# Designing a minibinder against a gp53-like tail fiber protein

The target is the putative tail fiber protein gp53-like C-terminal domain-containing protein.

Target sequence: MFASAFSGASGYCKLPNGVILQSAAISGIPAGGSLEVTYPIPFPNLMMFVIAAPAIAANGTTPISIAIDAASVTDPKKTIMIRNVSTVNNGGTRLFALGR

Starting binder: MSEEEKEYEEELKEYLEAVKKAEKAIKKSGKKKKYIIKIKAPVAFVSDKGNKITIAKKDGGYIELKDASEEDMELLRKFLELVIKALSQ

Predicted starting complex, target first:
Amino acid sequence: MFASAFSGASGYCKLPNGVILQSAAISGIPAGGSLEVTYPIPFPNLMMFVIAAPAIAANGTTPISIAIDAASVTDPKKTIMIRNVSTVNNGGTRLFALGR
Amino acid sequence: MSEEEKEYEEELKEYLEAVKKAEKAIKKSGKKKKYIIKIKAPVAFVSDKGNKITIAKKDGGYIELKDASEEDMELLRKFLELVIKALSQ
């Protein structure tokens, strides 16, 4: 069913039931920093689930804490705030989102 | 894919199995239930479909789904399956 629209690049896939699945590659976030990420397309109605995975330190060995914040953005259908709440730099992550 | 990405993928698979178990329990009961699916950092989920999801923490983060319907759990399961597939490519 799903095409390979998520094969390591930013993209989206529209499902028959109106659900939209999106992904984005995210650059590293400094310790304590934040990044507002724009989805490949805006969700027409609402964002339902978001995951940032993997969340790994820039030096390549330690899992780190990332928080996802939909409350601090102007339009949660278009963007999401990703926060590195750890004490070490993030090495990059992938964002996966589902909504309709 | 790095060794860290493989380890993270395996943690997501454990989460997927917990979601599948919760989905089966909801189908068996036929009613919405409060479920707490424990997952290690570094995974965070956010939902605004009336479910509360607590951001995962390194030391014992978990995802709490209140009043989850069978449809909510099915969508979450499918979402995780696709994320895992995307990470394995």

All structures and outcomes here are computed predictions, and none has been tested by experiment.

## Y8L + A44P

The starting design, our first incumbent, has no reliable placement on the target and so no contacts to read. What happens if binder Y8, in the first helix, becomes leucine and A44, in the second strand, becomes proline?

Predicted affinity falls, and the start remains the incumbent. The variant's placement is also uncertain. Proline lacks the backbone NH that strands use to pair, which may contribute.

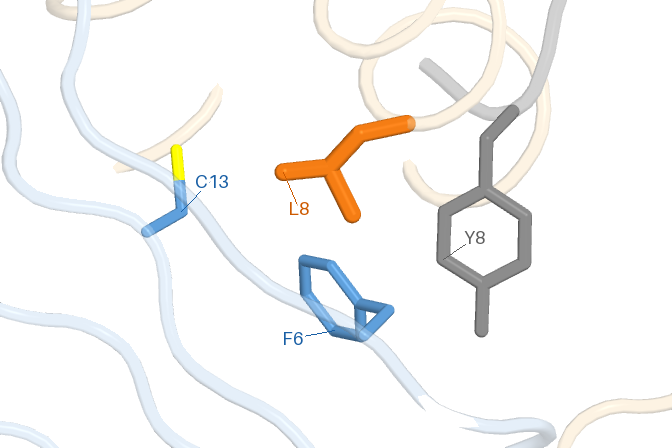
Y8L near target F6 and C13, with the old binder laid onto the new pose, the old side chain gray, the new one orange and target residues blue. Dashes in these pictures mark polar contacts in a single prediction; the text counts only contacts that most of the models share.

## E5D + K78V

Again with no contacts to guide us, what comes of shortening binder E5 to aspartate and replacing K78, in the second helix, with valine?

Predicted affinity rises, and this variant becomes the incumbent. The binder now takes a defined position, where D5 forms a salt bridge with target R94 and V78 makes no consistent contact. The charge pair may help anchor the first helix, but an indirect effect of V78 is also possible.

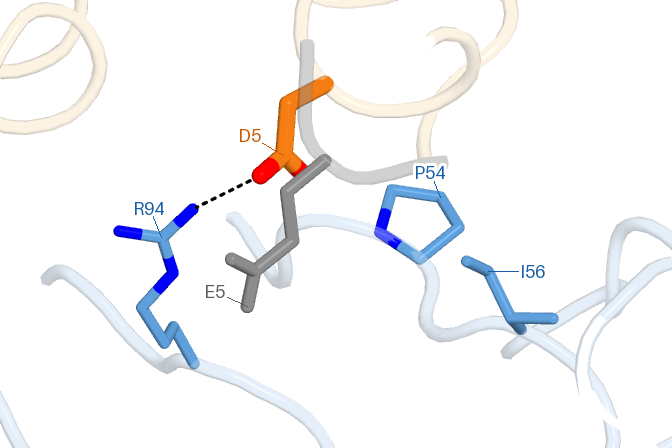
E5D with target P54, I56 and R94.

## A41E

Binder A41 sits in a loop, against target I51. How does glutamate fare there?

Computed binding goes down sharply, and the binder can no longer be placed reliably. A larger, charged side chain probably sits poorly against isoleucine, which offers nothing to replace the water a carboxylate must shed.

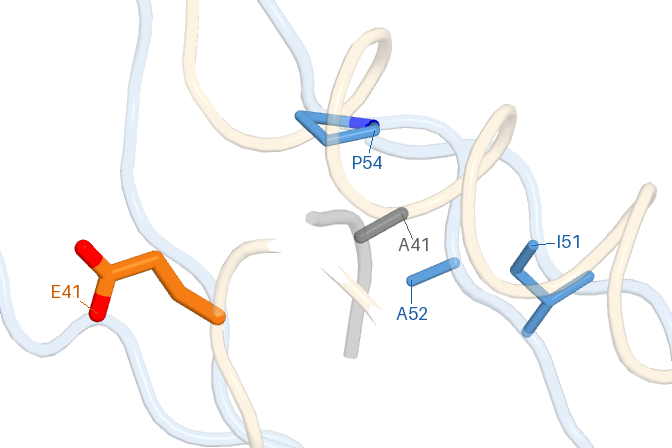
A41E laid onto the earlier pose, with target I51, A52 and P54.

## F79L

From the binder's second helix, F79 reaches into a hydrophobic patch of target L21, F49, V50, I51, F96, A97 and L98. What does leucine do in its place?

Predicted affinity decreases steeply, leaving the complex ill defined. Being hydrophobic is apparently not enough: this patch seems to need the size and flat face of the ring.

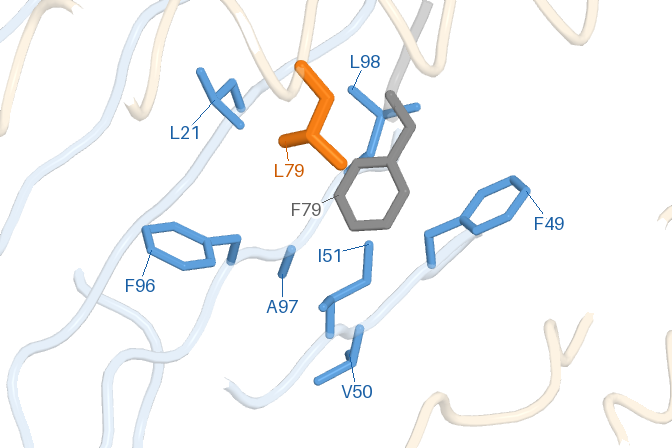
F79L with target L21, F49, V50, I51, F96, A97 and L98.

## E71N

Binder E71, in the same helix, has no consistent partner on the target. What follows when it becomes a shorter, neutral asparagine?

The mutation is predicted to diminish binding greatly, and the binder's position becomes uncertain. The incumbent's contacts do not explain this. Longer-range charge attraction or helix stability might be involved.

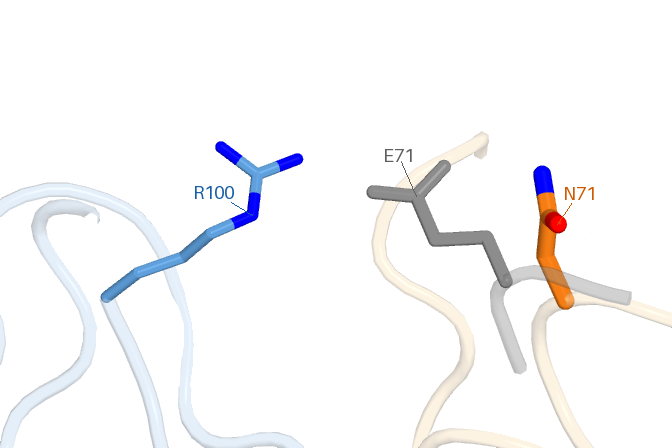
E71N with target R100.

## V43L + V46Y

Binder V43, in a loop, touches target I51. Binder V46, in the second strand, touches target M47 and pairs with the backbone of M48. What if they grow to leucine and tyrosine, respectively?

Predicted affinity increases, and both mutations are carried forward. The binder shifts: L43 now meets target A53, while Y46 lies against target M47, V50, I68 and A70 and forms a backbone hydrogen bond with V50.

Binder E4 and Y8 gain hydrogen bonds to the target backbone at I56 and P54, respectively. Binder P42 trades target I66 and I68 for P54, and binder A44 loses its backbone bond to target V50. The larger side chains may favor a better strand alignment, though neither can be credited alone.

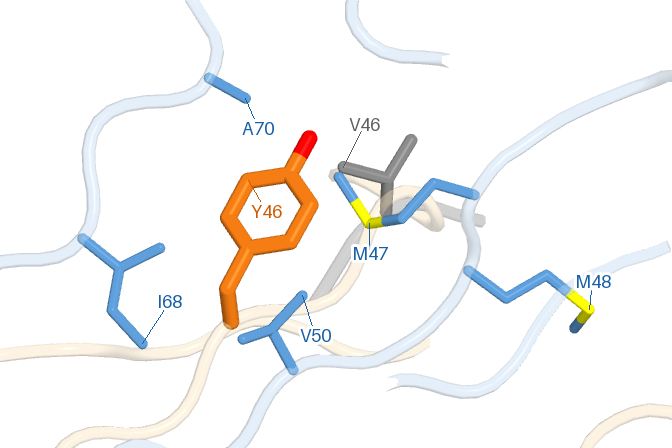
V46Y, with the old binder laid onto the new pose, beside target M47, M48, V50, I68 and A70.

## F79R + A86G

Binder F79 still occupies its hydrophobic patch, and A86, two helical turns along, touches target F96. What is the effect of arginine at 79 and glycine at 86?

Predicted affinity falls a long way, and no dependable complex emerges. Arginine would bring a charge into nonpolar surroundings, while glycine removes a methyl group and tends to loosen helices. Either could be responsible.

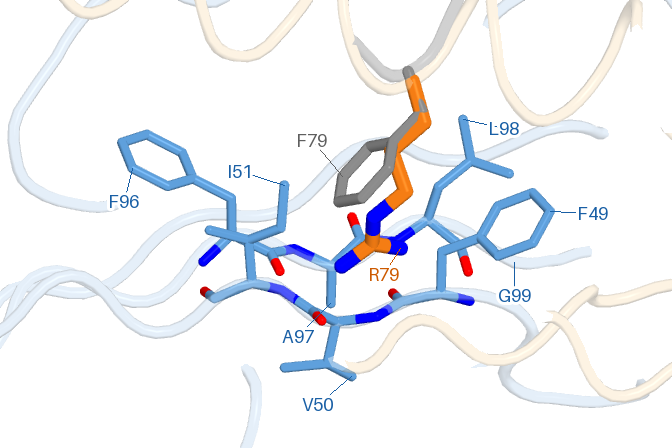
F79R laid onto the earlier pose, with target residues including F49, I51, F96 and L98.

## D48P + L76A

Binder D48, in a loop, rests on target M48 and pairs with its backbone. Binder L76, in the second helix, contacts target F49. Where do proline at 48 and alanine at 76 take the design?

Computed binding goes far down, with the docking left unresolved. Proline may disrupt the backbone pairing, and alanine may be too short to reach target F49.

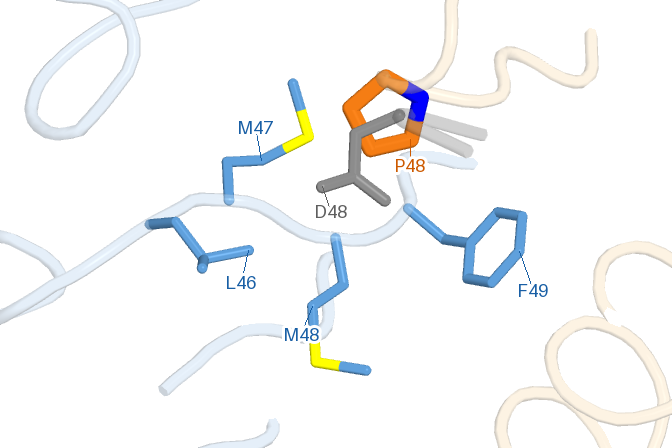
D48P with target L46, M47, M48 and F49.

## P42I + L75D

The binder's loop residue P42 lies against target P54, and its helical L75 against target M48. What happens with isoleucine at 42 and aspartate at 75?

Together they are predicted to diminish binding severely, and the binder has no clear resting place. Aspartate is probably a poor partner for methionine's nonpolar side chain, and losing proline may also slacken the loop.

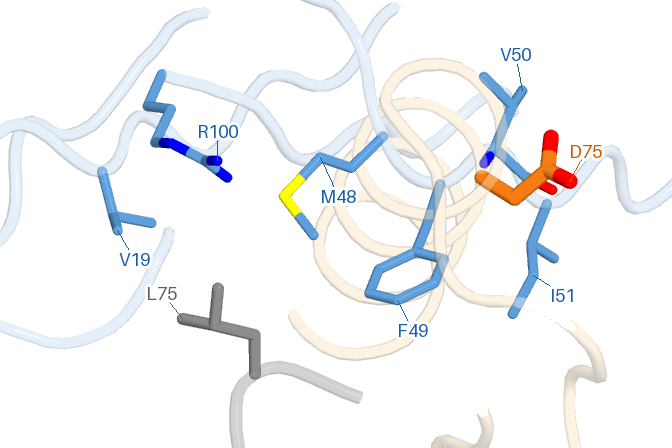
L75D laid onto the earlier pose, with target residues including V19, M48, F49 and R100.

## F79V

How does a compact, branched valine serve in the patch around target F49, I51 and F96 that binder F79 fills?

Predicted affinity drops sharply, and the placement is unreliable. As with leucine, the likely problem is an underfilled patch, and valine is also less suited to a helix.

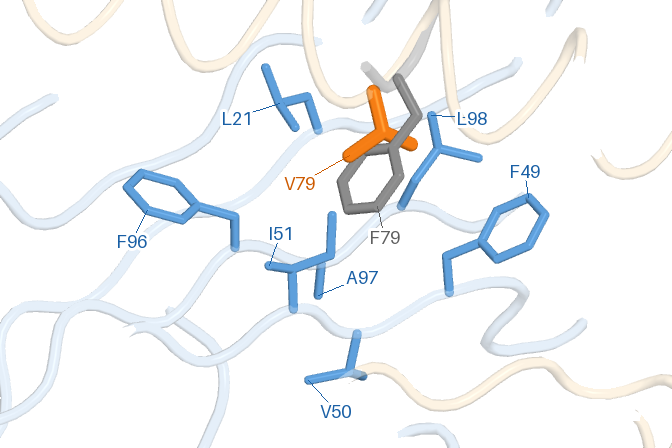
F79V with target L21, F49, V50, I51, F96, A97 and L98.

## F79Y + A86G

Suppose binder F79 keeps a ring for that patch but gains a hydroxyl, while A86, beside target F96, becomes glycine. Which way does the prediction move?

Computed binding goes down heavily, without a trustworthy arrangement of the chains. Burying a hydroxyl among nonpolar residues may be costly, but with A86G present, tyrosine cannot be judged separately.

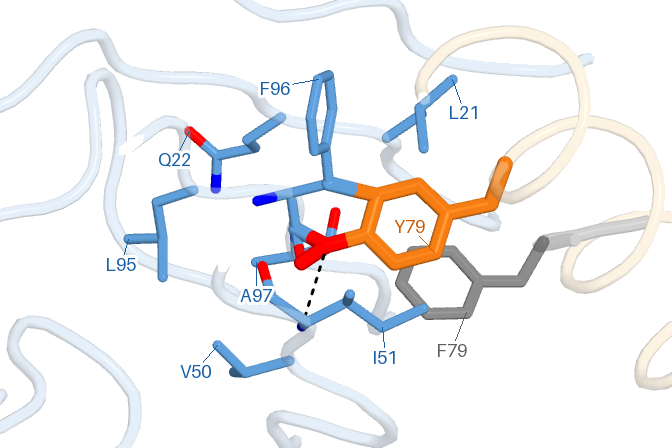
F79Y with target residues including L21, Q22, I51 and F96.

## D48S

Binder D48 touches target M48 and hydrogen-bonds to it backbone to backbone. What difference does a small, neutral serine make?

Predicted affinity rises greatly, making this the new incumbent. S48 keeps the same contact and backbone bond, so the contacts alone do not account for the gain. Perhaps serine preserves the pairing without the cost of holding a charge beside methionine.

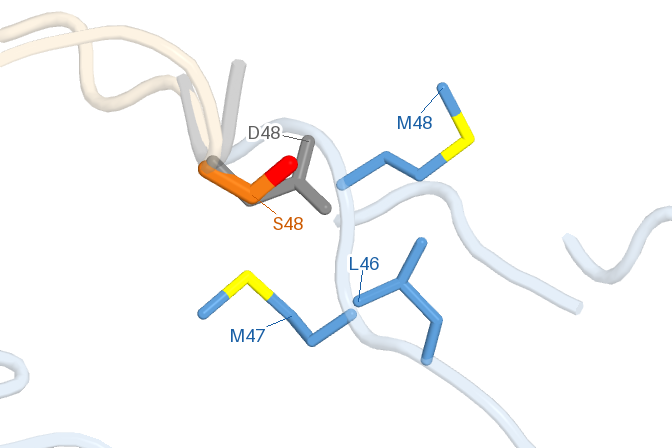
D48S with target L46, M47 and M48.

## E71G + L82P

In this incumbent, binder E71 forms a salt bridge with target R100, and binder L82 touches target L21. What do glycine at 71 and proline at 82 bring?

Predicted affinity decreases drastically, and the binding geometry is uncertain. Glycine cannot make the salt bridge, and proline probably distorts the helix that carries binder F79.

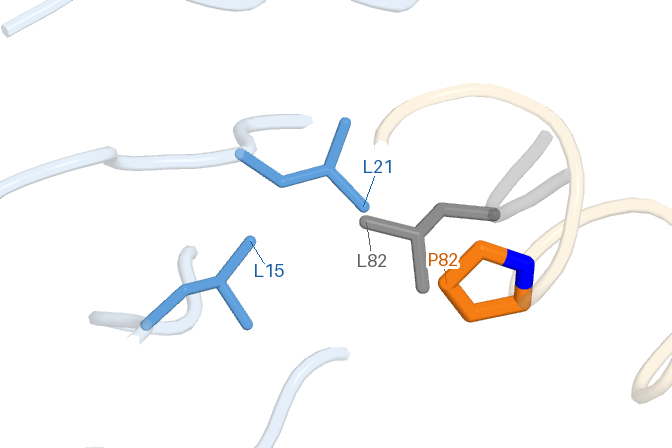
L82P laid onto the earlier pose, with target L15 and L21.

## L82F

What if binder L82, against target L21, becomes phenylalanine with no other mutation?

Computed binding is essentially unchanged, so the incumbent stays. F82 reaches target L21, Q22 and S23, and binder K49 and D72 pick up contacts with target M48, but binder F79 loses touch with target L21. The gains and the loss may cancel.

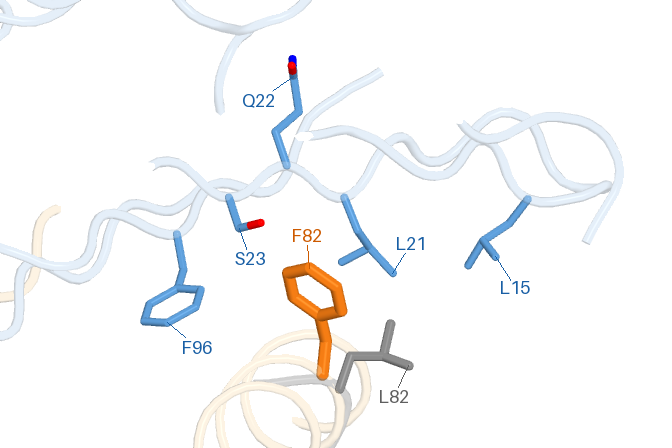
L82F with target L15, L21, Q22, S23 and F96.

## L43F + K57V

In the binder's loops, L43 meets target A53 and K57 only grazes target S65. How does the design respond to phenylalanine at 43 and valine at 57?

Predicted affinity falls steeply. F43 touches both I51 and A53 on the target, while V57 has no lasting contact. These contacts do not explain so large a loss. The ring may crowd the interface, or the lysine may matter indirectly.

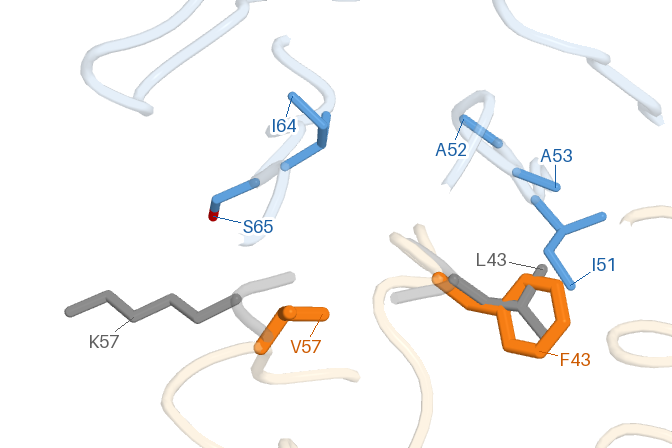
L43F + K57V with target I51, A52, A53, I64 and S65.

## L43V + Y46L

Binder L43 contacts target A53, and binder Y46 spans target M47, V50, I68 and A70. What results from returning 43 to valine and putting leucine at 46?

The pair is predicted to diminish binding strongly, and no clear binding mode remains. Both side chains shrink, so they may no longer support the incumbent's alignment on the target.

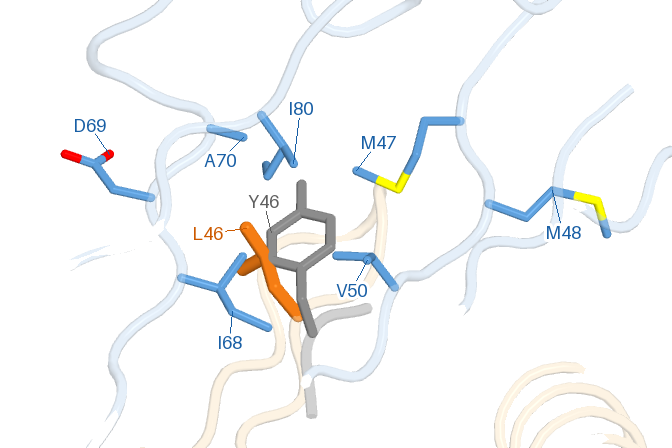
Y46L with target residues including M47, V50, I68 and A70.

## Y46L + A56I

Binder A56, in the third strand, uses its backbone to hydrogen-bond with target S65 and I66. What if it becomes isoleucine while leucine replaces the Y46 ring lying against target M47, V50, I68 and A70?

Computed binding goes down by a wide margin, and the binder's location is in doubt. Both Y46L variants fare badly, which suggests that the ring matters, but neither isolates it. Isoleucine could also crowd the strand pairing.

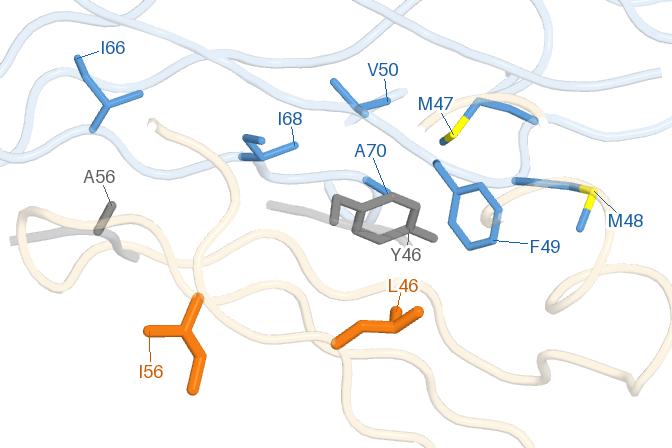
Y46L + A56I laid onto the earlier pose, with target residues including M47, V50, I66, I68 and A70.

## The best design and what the target wants

The best design in the series carries E5D + V43L + V46Y + D48S + K78V, and its predicted affinity is far above that of the start.

Final binder: MSEEDKEYEEELKEYLEAVKKAEKAIKKSGKKKKYIIKIKAPLAFYSSKGNKITIAKKDGGYIELKDASEEDMELLRVFLELVIKALSQ

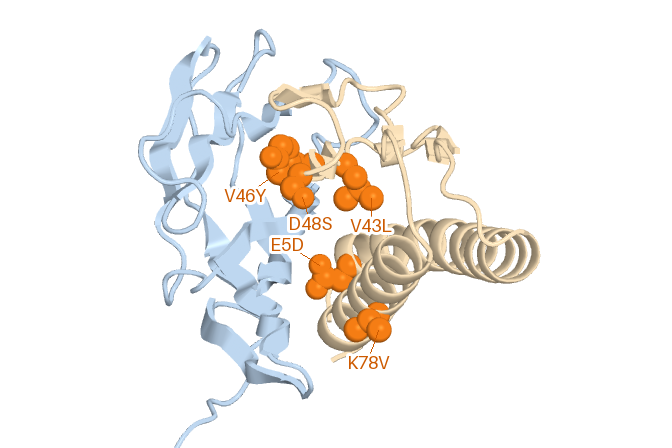
The final complex, with the target pale blue, the binder pale orange and side chains that differ from the start as orange spheres.

The predictions favor a binder that pairs with the target's backbone on two fronts. Binder A44, Y46 and S48 bond to target A52, V50 and M48, while binder K52, T54 and A56 bond to target A70, I68 and I66. Along this region, the preferred side chains are leucine at 43 together with tyrosine at 46, and a small, neutral serine at 48.

They also favor a nonpolar helix face over target L21, M48, F49, I51, F96 and L98. Its center is phenylalanine at binder position 79, flanked by L75, L76, V83 and L87, with either leucine or phenylalanine accepted at 82. Acidic residues at binder positions 5 and 71 complement target R94 and R100.

The predictions disfavor smaller aliphatic residues at binder position 79, glutamate at 41 and asparagine at 71. Less certainly, because those mutations came in pairs, they argue against charge on the nonpolar helix face, glycine or proline within that helix, and proline where the backbone pairs with the target.